The target was EthD domain-containing protein.

Target sequence: MAGVKLIVMYPRPLDIDAFEKLYLEDHVPMAVEKLSGKTKFVATKVVATPDGTPPPFYRIAEVHFPSLEALQACAQSEGGKETVAHAVEISSGGTPVFLIGEEQVFVFGSKSLWDRLRACVAPQENSMAPSAVSHK

Starting binder sequence: MEEIRRFMRSVRPQARAHVRRLLRRGASERQIRNAVRALIQTLVRLQAAGGPRAERRELERQGARLLRNILREIERAFRRRRRR

Predicted starting complex, target first:
């Protein structure tokens, strides 16, 4: 069963410093307090594109939930509706893009090549096999 | 059908509160209309995600009706408040 997340992408604001203040001082604390049922909240600042062109989005938030039902319960709660309204309100660069994503998480082992070599005849494994791990 | 109506009843006051907050901040009529459209459409789409097609259609229909009503309220408010 894959987890789900609400993705919120904010277009570049008209005034970066003003937006950052509203986002970090007002919006993030509201989201942390009022988004019920979330399992993780990630706030990403987009710093660059590989070709140096301006990024189309400045801030990307990801709110994780164990299921679509949990996400929908959050969205219909008073705290959820308030938080969505606030996101729209502070986004001076235009309406944020809201997406619902299904995620798969692959957790790679932390065991080093050196640990493997010490354990037996120098195995030449230079990559870690990916694995899907459910986080609860 | 009762769950959809209950949902819309919960959205309406949030949409109106959103309008009042933006009015207090001096937002233009266009800005308020765009923000309320975004809010209602987002809440409806989040609610409708993954649901049966008939339920999704009804949510979208009722959301559109709510939006039209709020937009008319905004238009009337700005007509009354225009200075010169």
């Amino acid at each position: 069963m894959a987890g789900v997340k609400l993705i919120v992408m904010y277009p570049r604001p008209l005034d970066i410093d003003a937006f950052e203040k509203l986002y970090l001082e007002d919006h993030v604390p509201m989201a942390v307090e009022k988004l019920s049922g979330k399992t993780k909240f990630v706030a990403t600042k987009v710093v660059a594109t590989p070709d140096g062109t301006p990024p189309p989005f400045y801030r990307i938030a990801e709110v994780h939930f164990p299921s679509l039902e949990a996400l929908q319960a959050c969205a219909q709660s008073e705290g959820g509706k308030e938080t969505v309204a606030h996101a729209v309100e502070i986004s001076s660069g235009g309406t944020p893009v809201f997406l619902i994503g299904e995620e798969q998480v692959f957790v790679f082992g932390s065991k080093s090549l050196w640990d493997r070599l010490r354990a037996c005849v120098a195995p030449q494994e230079n990559s870690m096999a990916p694995s899907a791990v459910s986080h609860k | 059908m009762e769950e959809i109506r209950r949902f819309m009843r919960s959205v309406r006051p949030q949409a109106r509160a959103h309008v009042r907050r933006l009015l207090r901040r001096g937002a233009s009529e266009r800005q308020i209309r765009n923000a309320v459209r975004a809010l209602i459409q987002t809440l409806v789409r989040l609610q409708a995600a993954g649901g049966p097609r008939a339920e999704r259609r009804e949510l979208e229909r009722q959301g559109a009706r709510l939006l039209r009503n709020i937009l008319r309220e905004i238009e009337r408010a700005f007509r009354r408040r225009r200075r010169r």

All structures, and every judgment of whether a change helped or hurt binding, were computed rather than measured.

## Mutant 1: L46F/A49R

It seemed that L46F/A49R left predicted affinity lower than in the starting design, which remained the reference. On binder helix 2, F46 kept leucine's contacts with target Q72, A75 and I100 and added L6 and F98. In the adjoining loop, R49 lay against target L68 and I100, but the backbone hydrogen bonds from binder positions 47 and 49 to target Q72 disappeared, perhaps outweighing the extra packing.

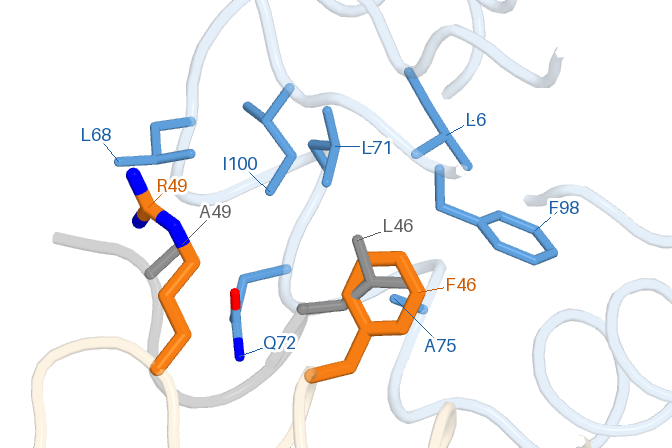
L46F/A49R, with old side chains in gray, new ones in orange and target residues, including L68, Q72 and F98, in blue. Throughout, dashed lines are the polar contacts of just the one model drawn; the discussion ignores those that don't recur across predictions.

## Mutant 2: A38V/T42A

The computed verdict on A38V/T42A was detrimental. In the reference, these helix 2 residues met target V88 and T95 (from A38) and V84 and F98 (from T42). The mutant could not be placed reliably, leaving no new contacts to explain the decline.

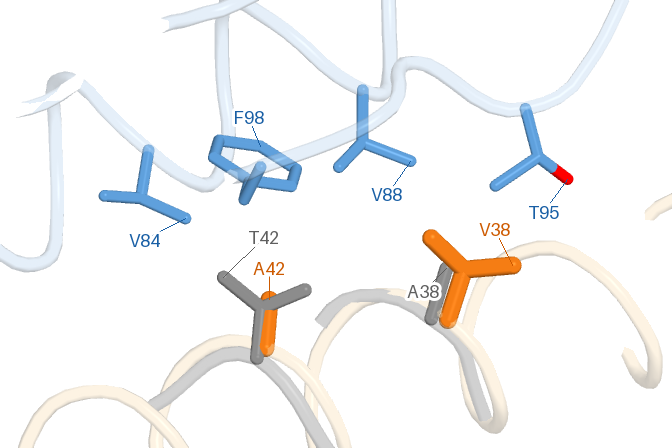
A38V/T42A with target V84, V88, T95 and F98.

## Mutant 3: H18S/L46F

With H18S/L46F installed, the binder was predicted to be far superior and became the reference. On helix 1, S18 hydrogen-bonded to target E89, where histidine had only packed, and binder Q14 gained hydrogen bonds to target E78. F46 again reached the target's hydrophobic L6 and F98. Polar pairing and fuller packing may both have helped, but their effects were not separated.

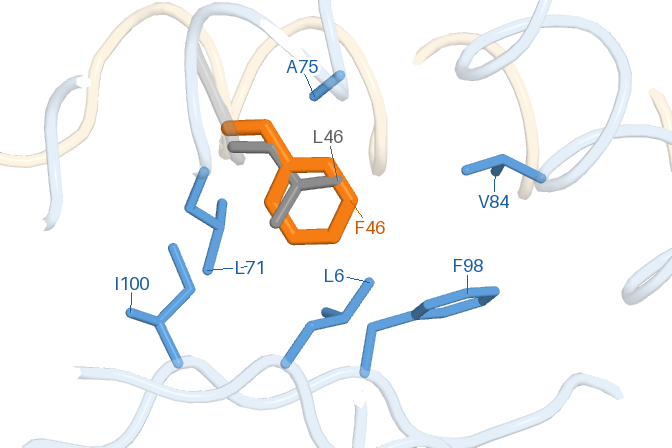
L46F among target L6, A75, F98 and I100.

## Mutant 4: R21K/L39Q

R21K/L39Q appeared to leave modelled affinity far lower. K21 preserved helix 1's salt bridge to target E89. On helix 2, L39 had covered target V84 and A85, whereas Q39 met A85 and V88, plausibly burying a polar amide against nonpolar groups. Binder Q14 also lost its bonds to target E78.

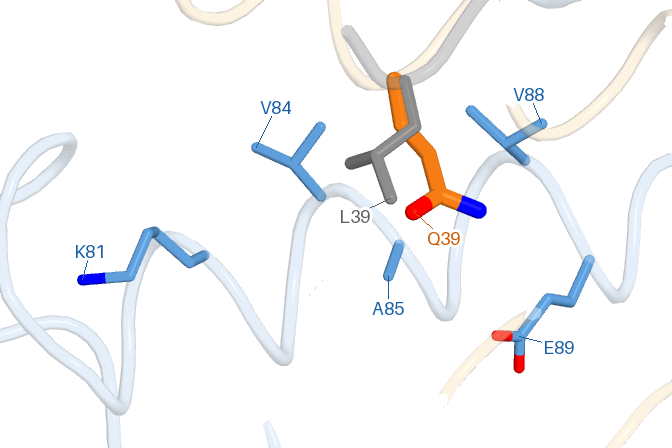
L39Q beside target V84, A85 and V88.

## Mutant 5: L43H/F46Y

L43H/F46Y was judged highly detrimental to predicted binding. Binder L43, on helix 2, had rested against target K81 and V84, near the hydrophobic patch holding binder F46. No dependable complex emerged, so a penalty for adding polar groups there was only a possibility.

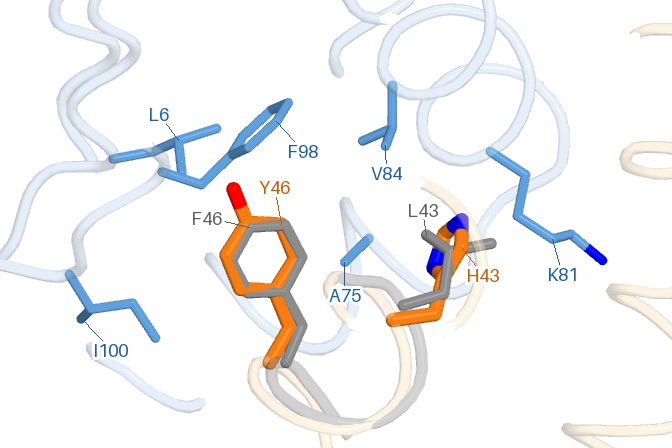
L43H/F46Y with target L6, K81, V84 and F98.

## Mutant 6: S10T/L43G

Carrying S10T/L43G, the binder was expected to prove far inferior, and its placement was uncertain. S10, on helix 1, had only grazed target E78 and K81. Glycine removed the side chain that had covered target K81 and V84, and may also have loosened helix 2.

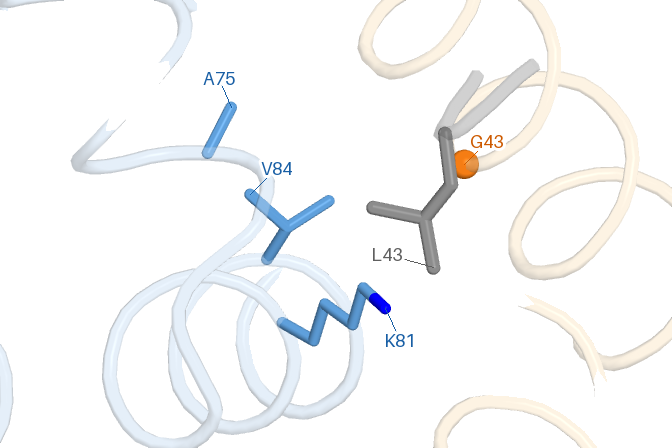
L43G near target A75, K81 and V84.

## Mutant 7: T42F/L43Y

T42F/L43Y seemed to leave computed affinity much lower. F42 added target L6 to threonine's contacts, while Y43 kept leucine's and hydrogen-bonded to the target backbone at A75, G80 and K81. However, hydrogen bonds from binder Q14 to target E78 and from binder F46 to target Q72 vanished, suggesting that the larger rings disturbed the surrounding fit.

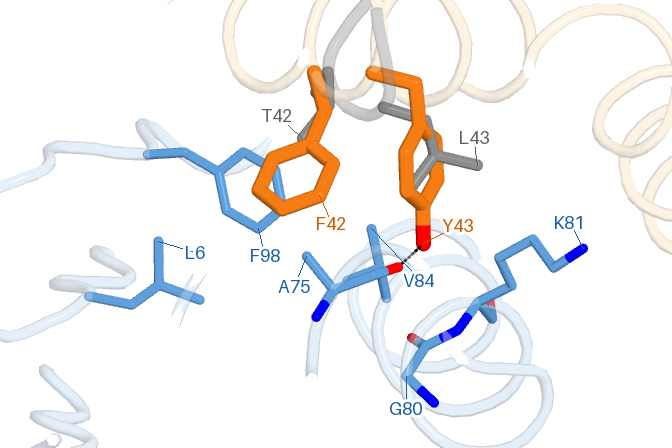
T42F/L43Y with target L6, A75, G80, K81, V84 and F98.

## Mutant 8: R21H/L43I

For R21H/L43I, the predicted verdict was strongly detrimental, with no trustworthy binding geometry. Histidine, shorter and mostly neutral, was probably a poor substitute in arginine's salt bridge to target E89. Isoleucine's different branching may also have fitted target K81 and V84 less well.

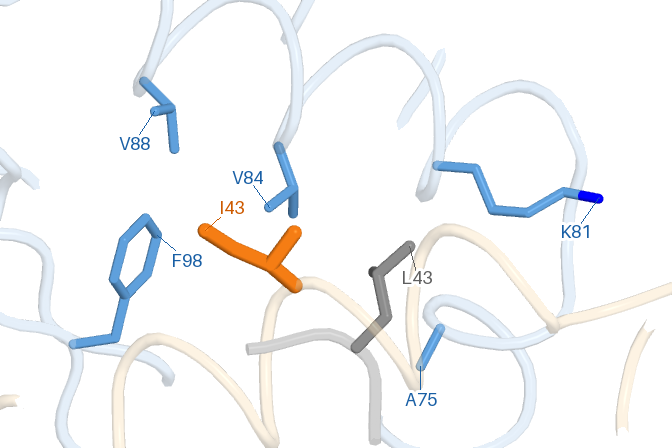
L43I facing target A75, K81 and V84.

## Mutant 9: Q31R/Q47E

With Q31R/Q47E in helix 2, the binder was modelled as inferior. Position 31, previously without a stable partner, gained a hydrogen bond to the backbone of target E89, and E47 kept glutamine's contacts with target Q76. Binder Q14 stopped touching target E82, but the contacts offered no clear explanation.

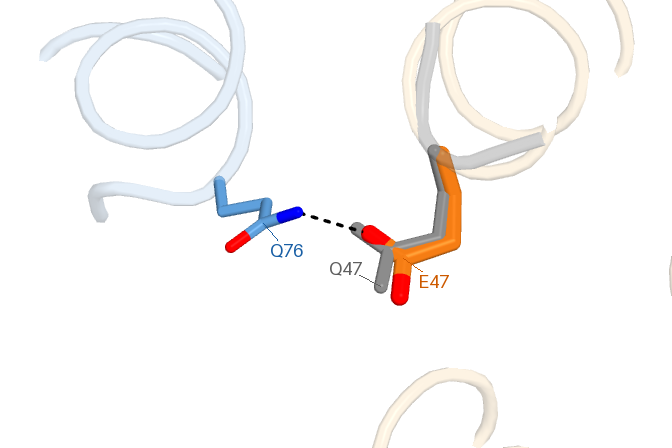
Q47E beside target Q76.

## Mutant 10: S18P/L43M

S18P/L43M apparently left predicted affinity far lower, and no reliable complex was found. Proline removed the hydroxyl that had bonded to target E89 and probably strained helix 1. Any cost of setting flexible methionine against target K81 and V84 could not be separated from this.

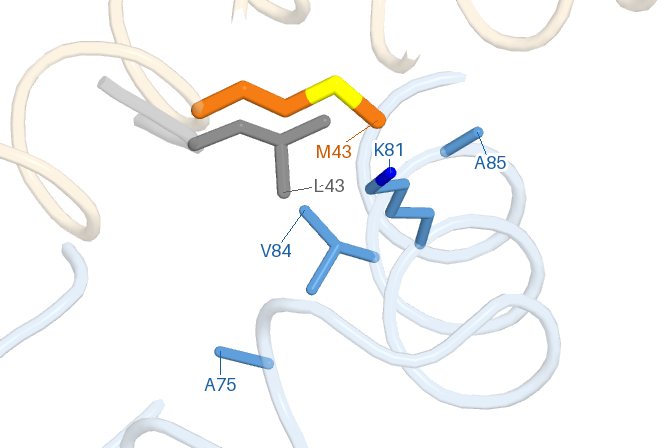
L43M with target K81, V84 and A85.

## Mutant 11: Q14G/F46Y

Q14G/F46Y was assessed as very harmful to modelled binding, and its position on the target was unresolved. Glycine removed the side chain that had engaged target E78, K81 and E82. Tyrosine, as in mutant 5, brought a hydroxyl that may not have suited the patch around target L6, F98 and I100.

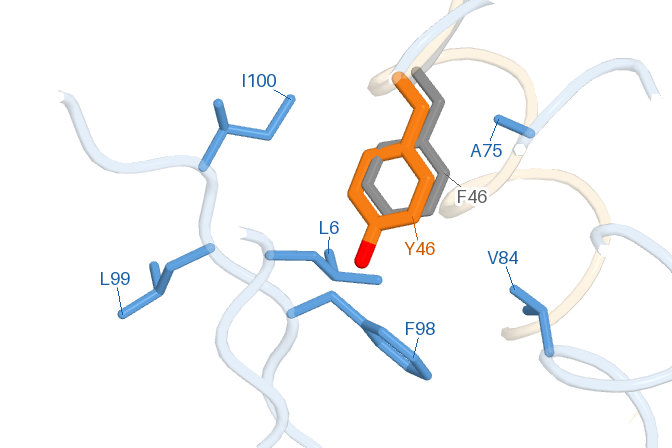
F46Y among target L6, A75, F98 and I100.

## Mutant 12: R21V/A38K

With R21V/A38K in place, the binder was predicted to be much weaker and lacked a convincing orientation. Valine could not reproduce the salt bridge to target E89, and lysine may have been too long for alanine's place against target V88 and T95.

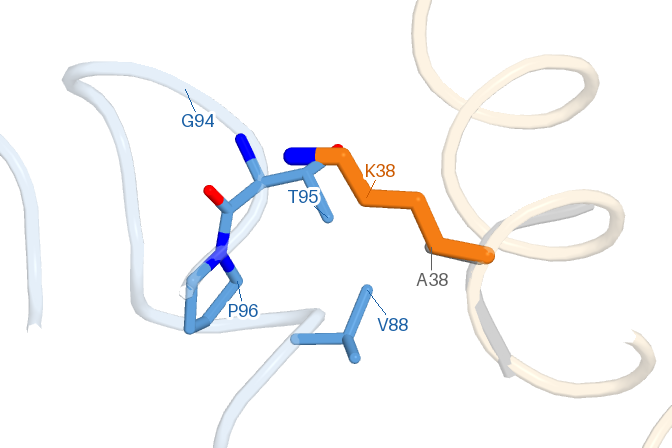
A38K laid onto the reference's pose, near target V88, T95 and P96.

## Mutant 13: Q14T/Q47E

It appeared that Q14T/Q47E left predicted affinity higher, and this mutant became the reference. T14 still leaned on target K81 but gave up glutamine's contacts with E78 and E82. E47 retained only the hydrogen bond to target Q76. These losses did not explain the gain. Since Q47E also appeared in the losing mutant 9, its own value stayed uncertain.

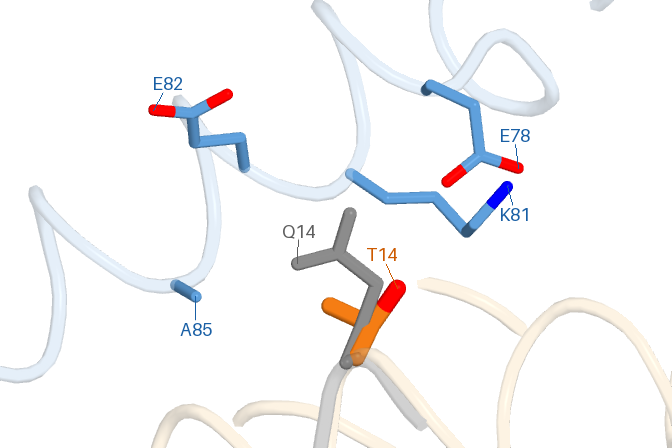
Q14T with target E78, K81, E82 and A85.

## Mutant 14: P13R/A17G

The computed verdict on P13R/A17G was severely detrimental. Neither helix 1 position had consistently touched the target, and afterwards R13 merely brushed target E78. The contacts explained little, although glycine might have destabilized the helix.

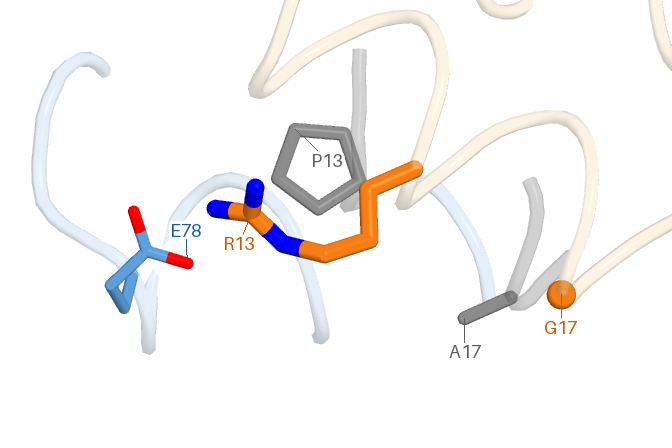
P13R/A17G with target E78.

## Mutant 15: E3R/P13R

With E3R/P13R installed in helix 1, the binder was expected to be far inferior. Position 3 stayed out of the interface, while R13 gained a salt bridge to target E78, so contacts did not account for the loss. Both P13R mutants fared badly, hinting that proline helped shape the binder or that extra positive charge was unfavorable.

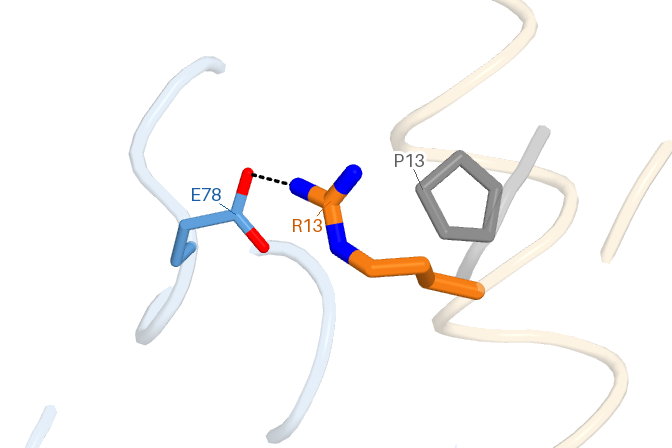
P13R beside target E78.

## Mutant 16: F46I/E47Q

F46I/E47Q seemed to raise modelled affinity, and the mutant became the reference. I46 gave up target F98, kept L6, A75 and I100, and packed against Q72 while preserving the backbone bond to it. The restored Q47 kept the bond to target Q76, added packing there and made a backbone hydrogen bond to Q72. Together they may have seated this end of helix 2 more snugly.

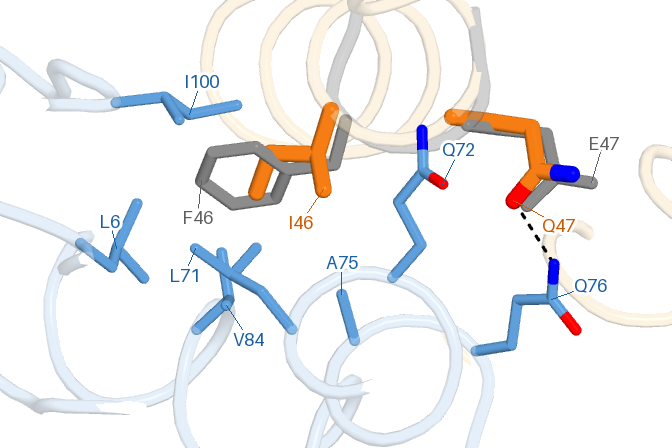
F46I/E47Q with target L6, Q72, A75, Q76 and I100.

## Mutant 17: A35L/A38L

A35L/A38L was rated highly detrimental to predicted binding. On helix 2, L35 pressed against target V88, which alanine had scarcely reached, and L38 added target P96 to V88 and T95. Binder T42 lost target V84, suggesting that the added bulk propped the helix away.

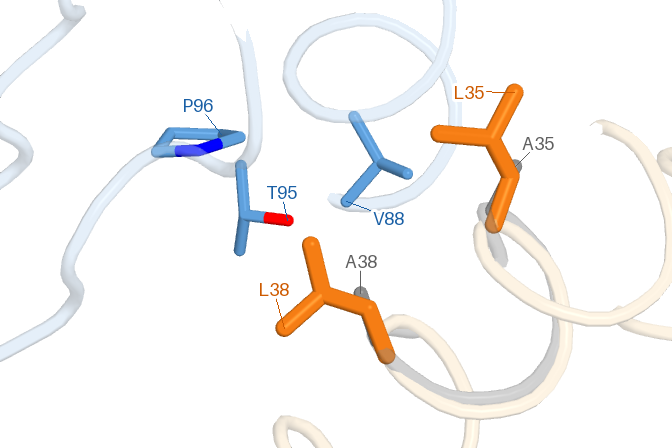
A35L/A38L with target V88, T95 and P96.

## Mutant 18: A38R/L43Y

Bearing A38R/L43Y, the binder was predicted to prove inferior. R38 exchanged target V88 for F98 and bonded to the backbone of P96, while Y43 kept leucine's packing and bonded to the backbone of target K81. Binder T42 again lost target V84, so the new bonds may have come at the cost of close fit.

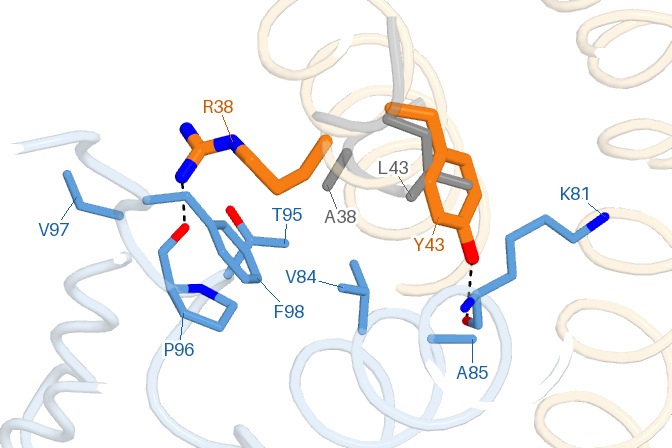
A38R/L43Y with target K81, V84, T95, P96 and F98.

## Mutant 19: L22K/A38Y

L22K/A38Y appeared to leave computed affinity far lower. On helix 1, K22 nearly abandoned leucine's contact with target E89, and binder S18 and R25 lost their hydrogen bonds to that residue. Y38 extended to target P96 and F98, but binder T42 once more parted from target V84, consistent with crowding.

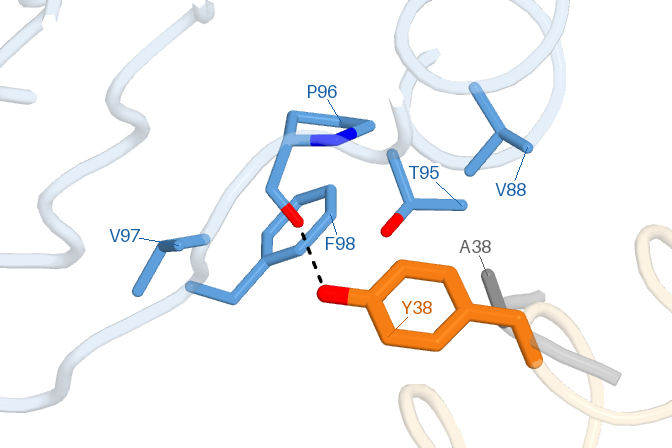
A38Y against target V88, T95, P96 and F98.

## What the predictions favored

The best design was mutant 16, predicted to bind far better than the start. It carried Q14T/H18S/L46I, with position 47 returned to glutamine.

Final binder sequence: MEEIRRFMRSVRPTARASVRRLLRRGASERQIRNAVRALIQTLVRIQAAGGPRAERRELERQGARLLRNILREIERAFRRRRRR

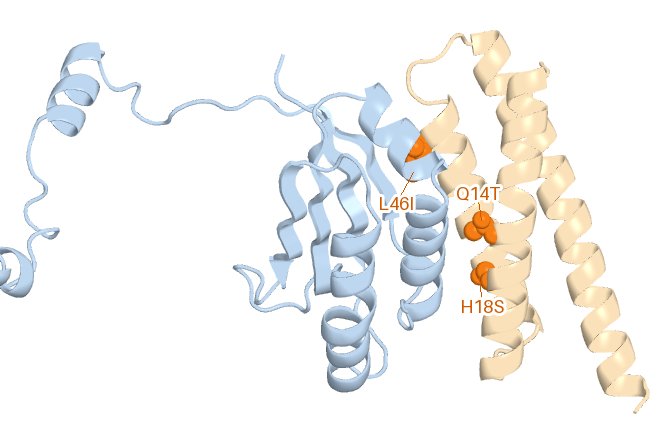
The final complex, with the target pale blue, the binder pale orange and side chains that differ from the start as orange spheres.

The predictions favored a compact, mostly nonpolar face on binder helix 2: A38 against target V88 and T95, L39 against V84 and A85, T42 against V84 and F98, and L43 against K81 and V84. Binder position 46 suited a hydrophobic side chain reaching target L6, A75 and I100, best as isoleucine alongside binder Q47. The backbones of binder residues 46, 47 and 49 held target Q72.

On helix 1, they favored T14 against target K81, and a cluster around target E89: a small hydrogen-bond donor at binder position 18, arginines at 21 and 25, and leucine at 22.

They disfavored every mutant that enlarged binder A38, replaced L43 or R21, or introduced Q39, Y46, R13, or a new glycine or proline within a helix. Because replacements came in pairs, these warnings were firmest for A38 and L43, where losses recurred with different partners. Extra contacts from bulky residues were generally a poor trade when they displaced existing ones.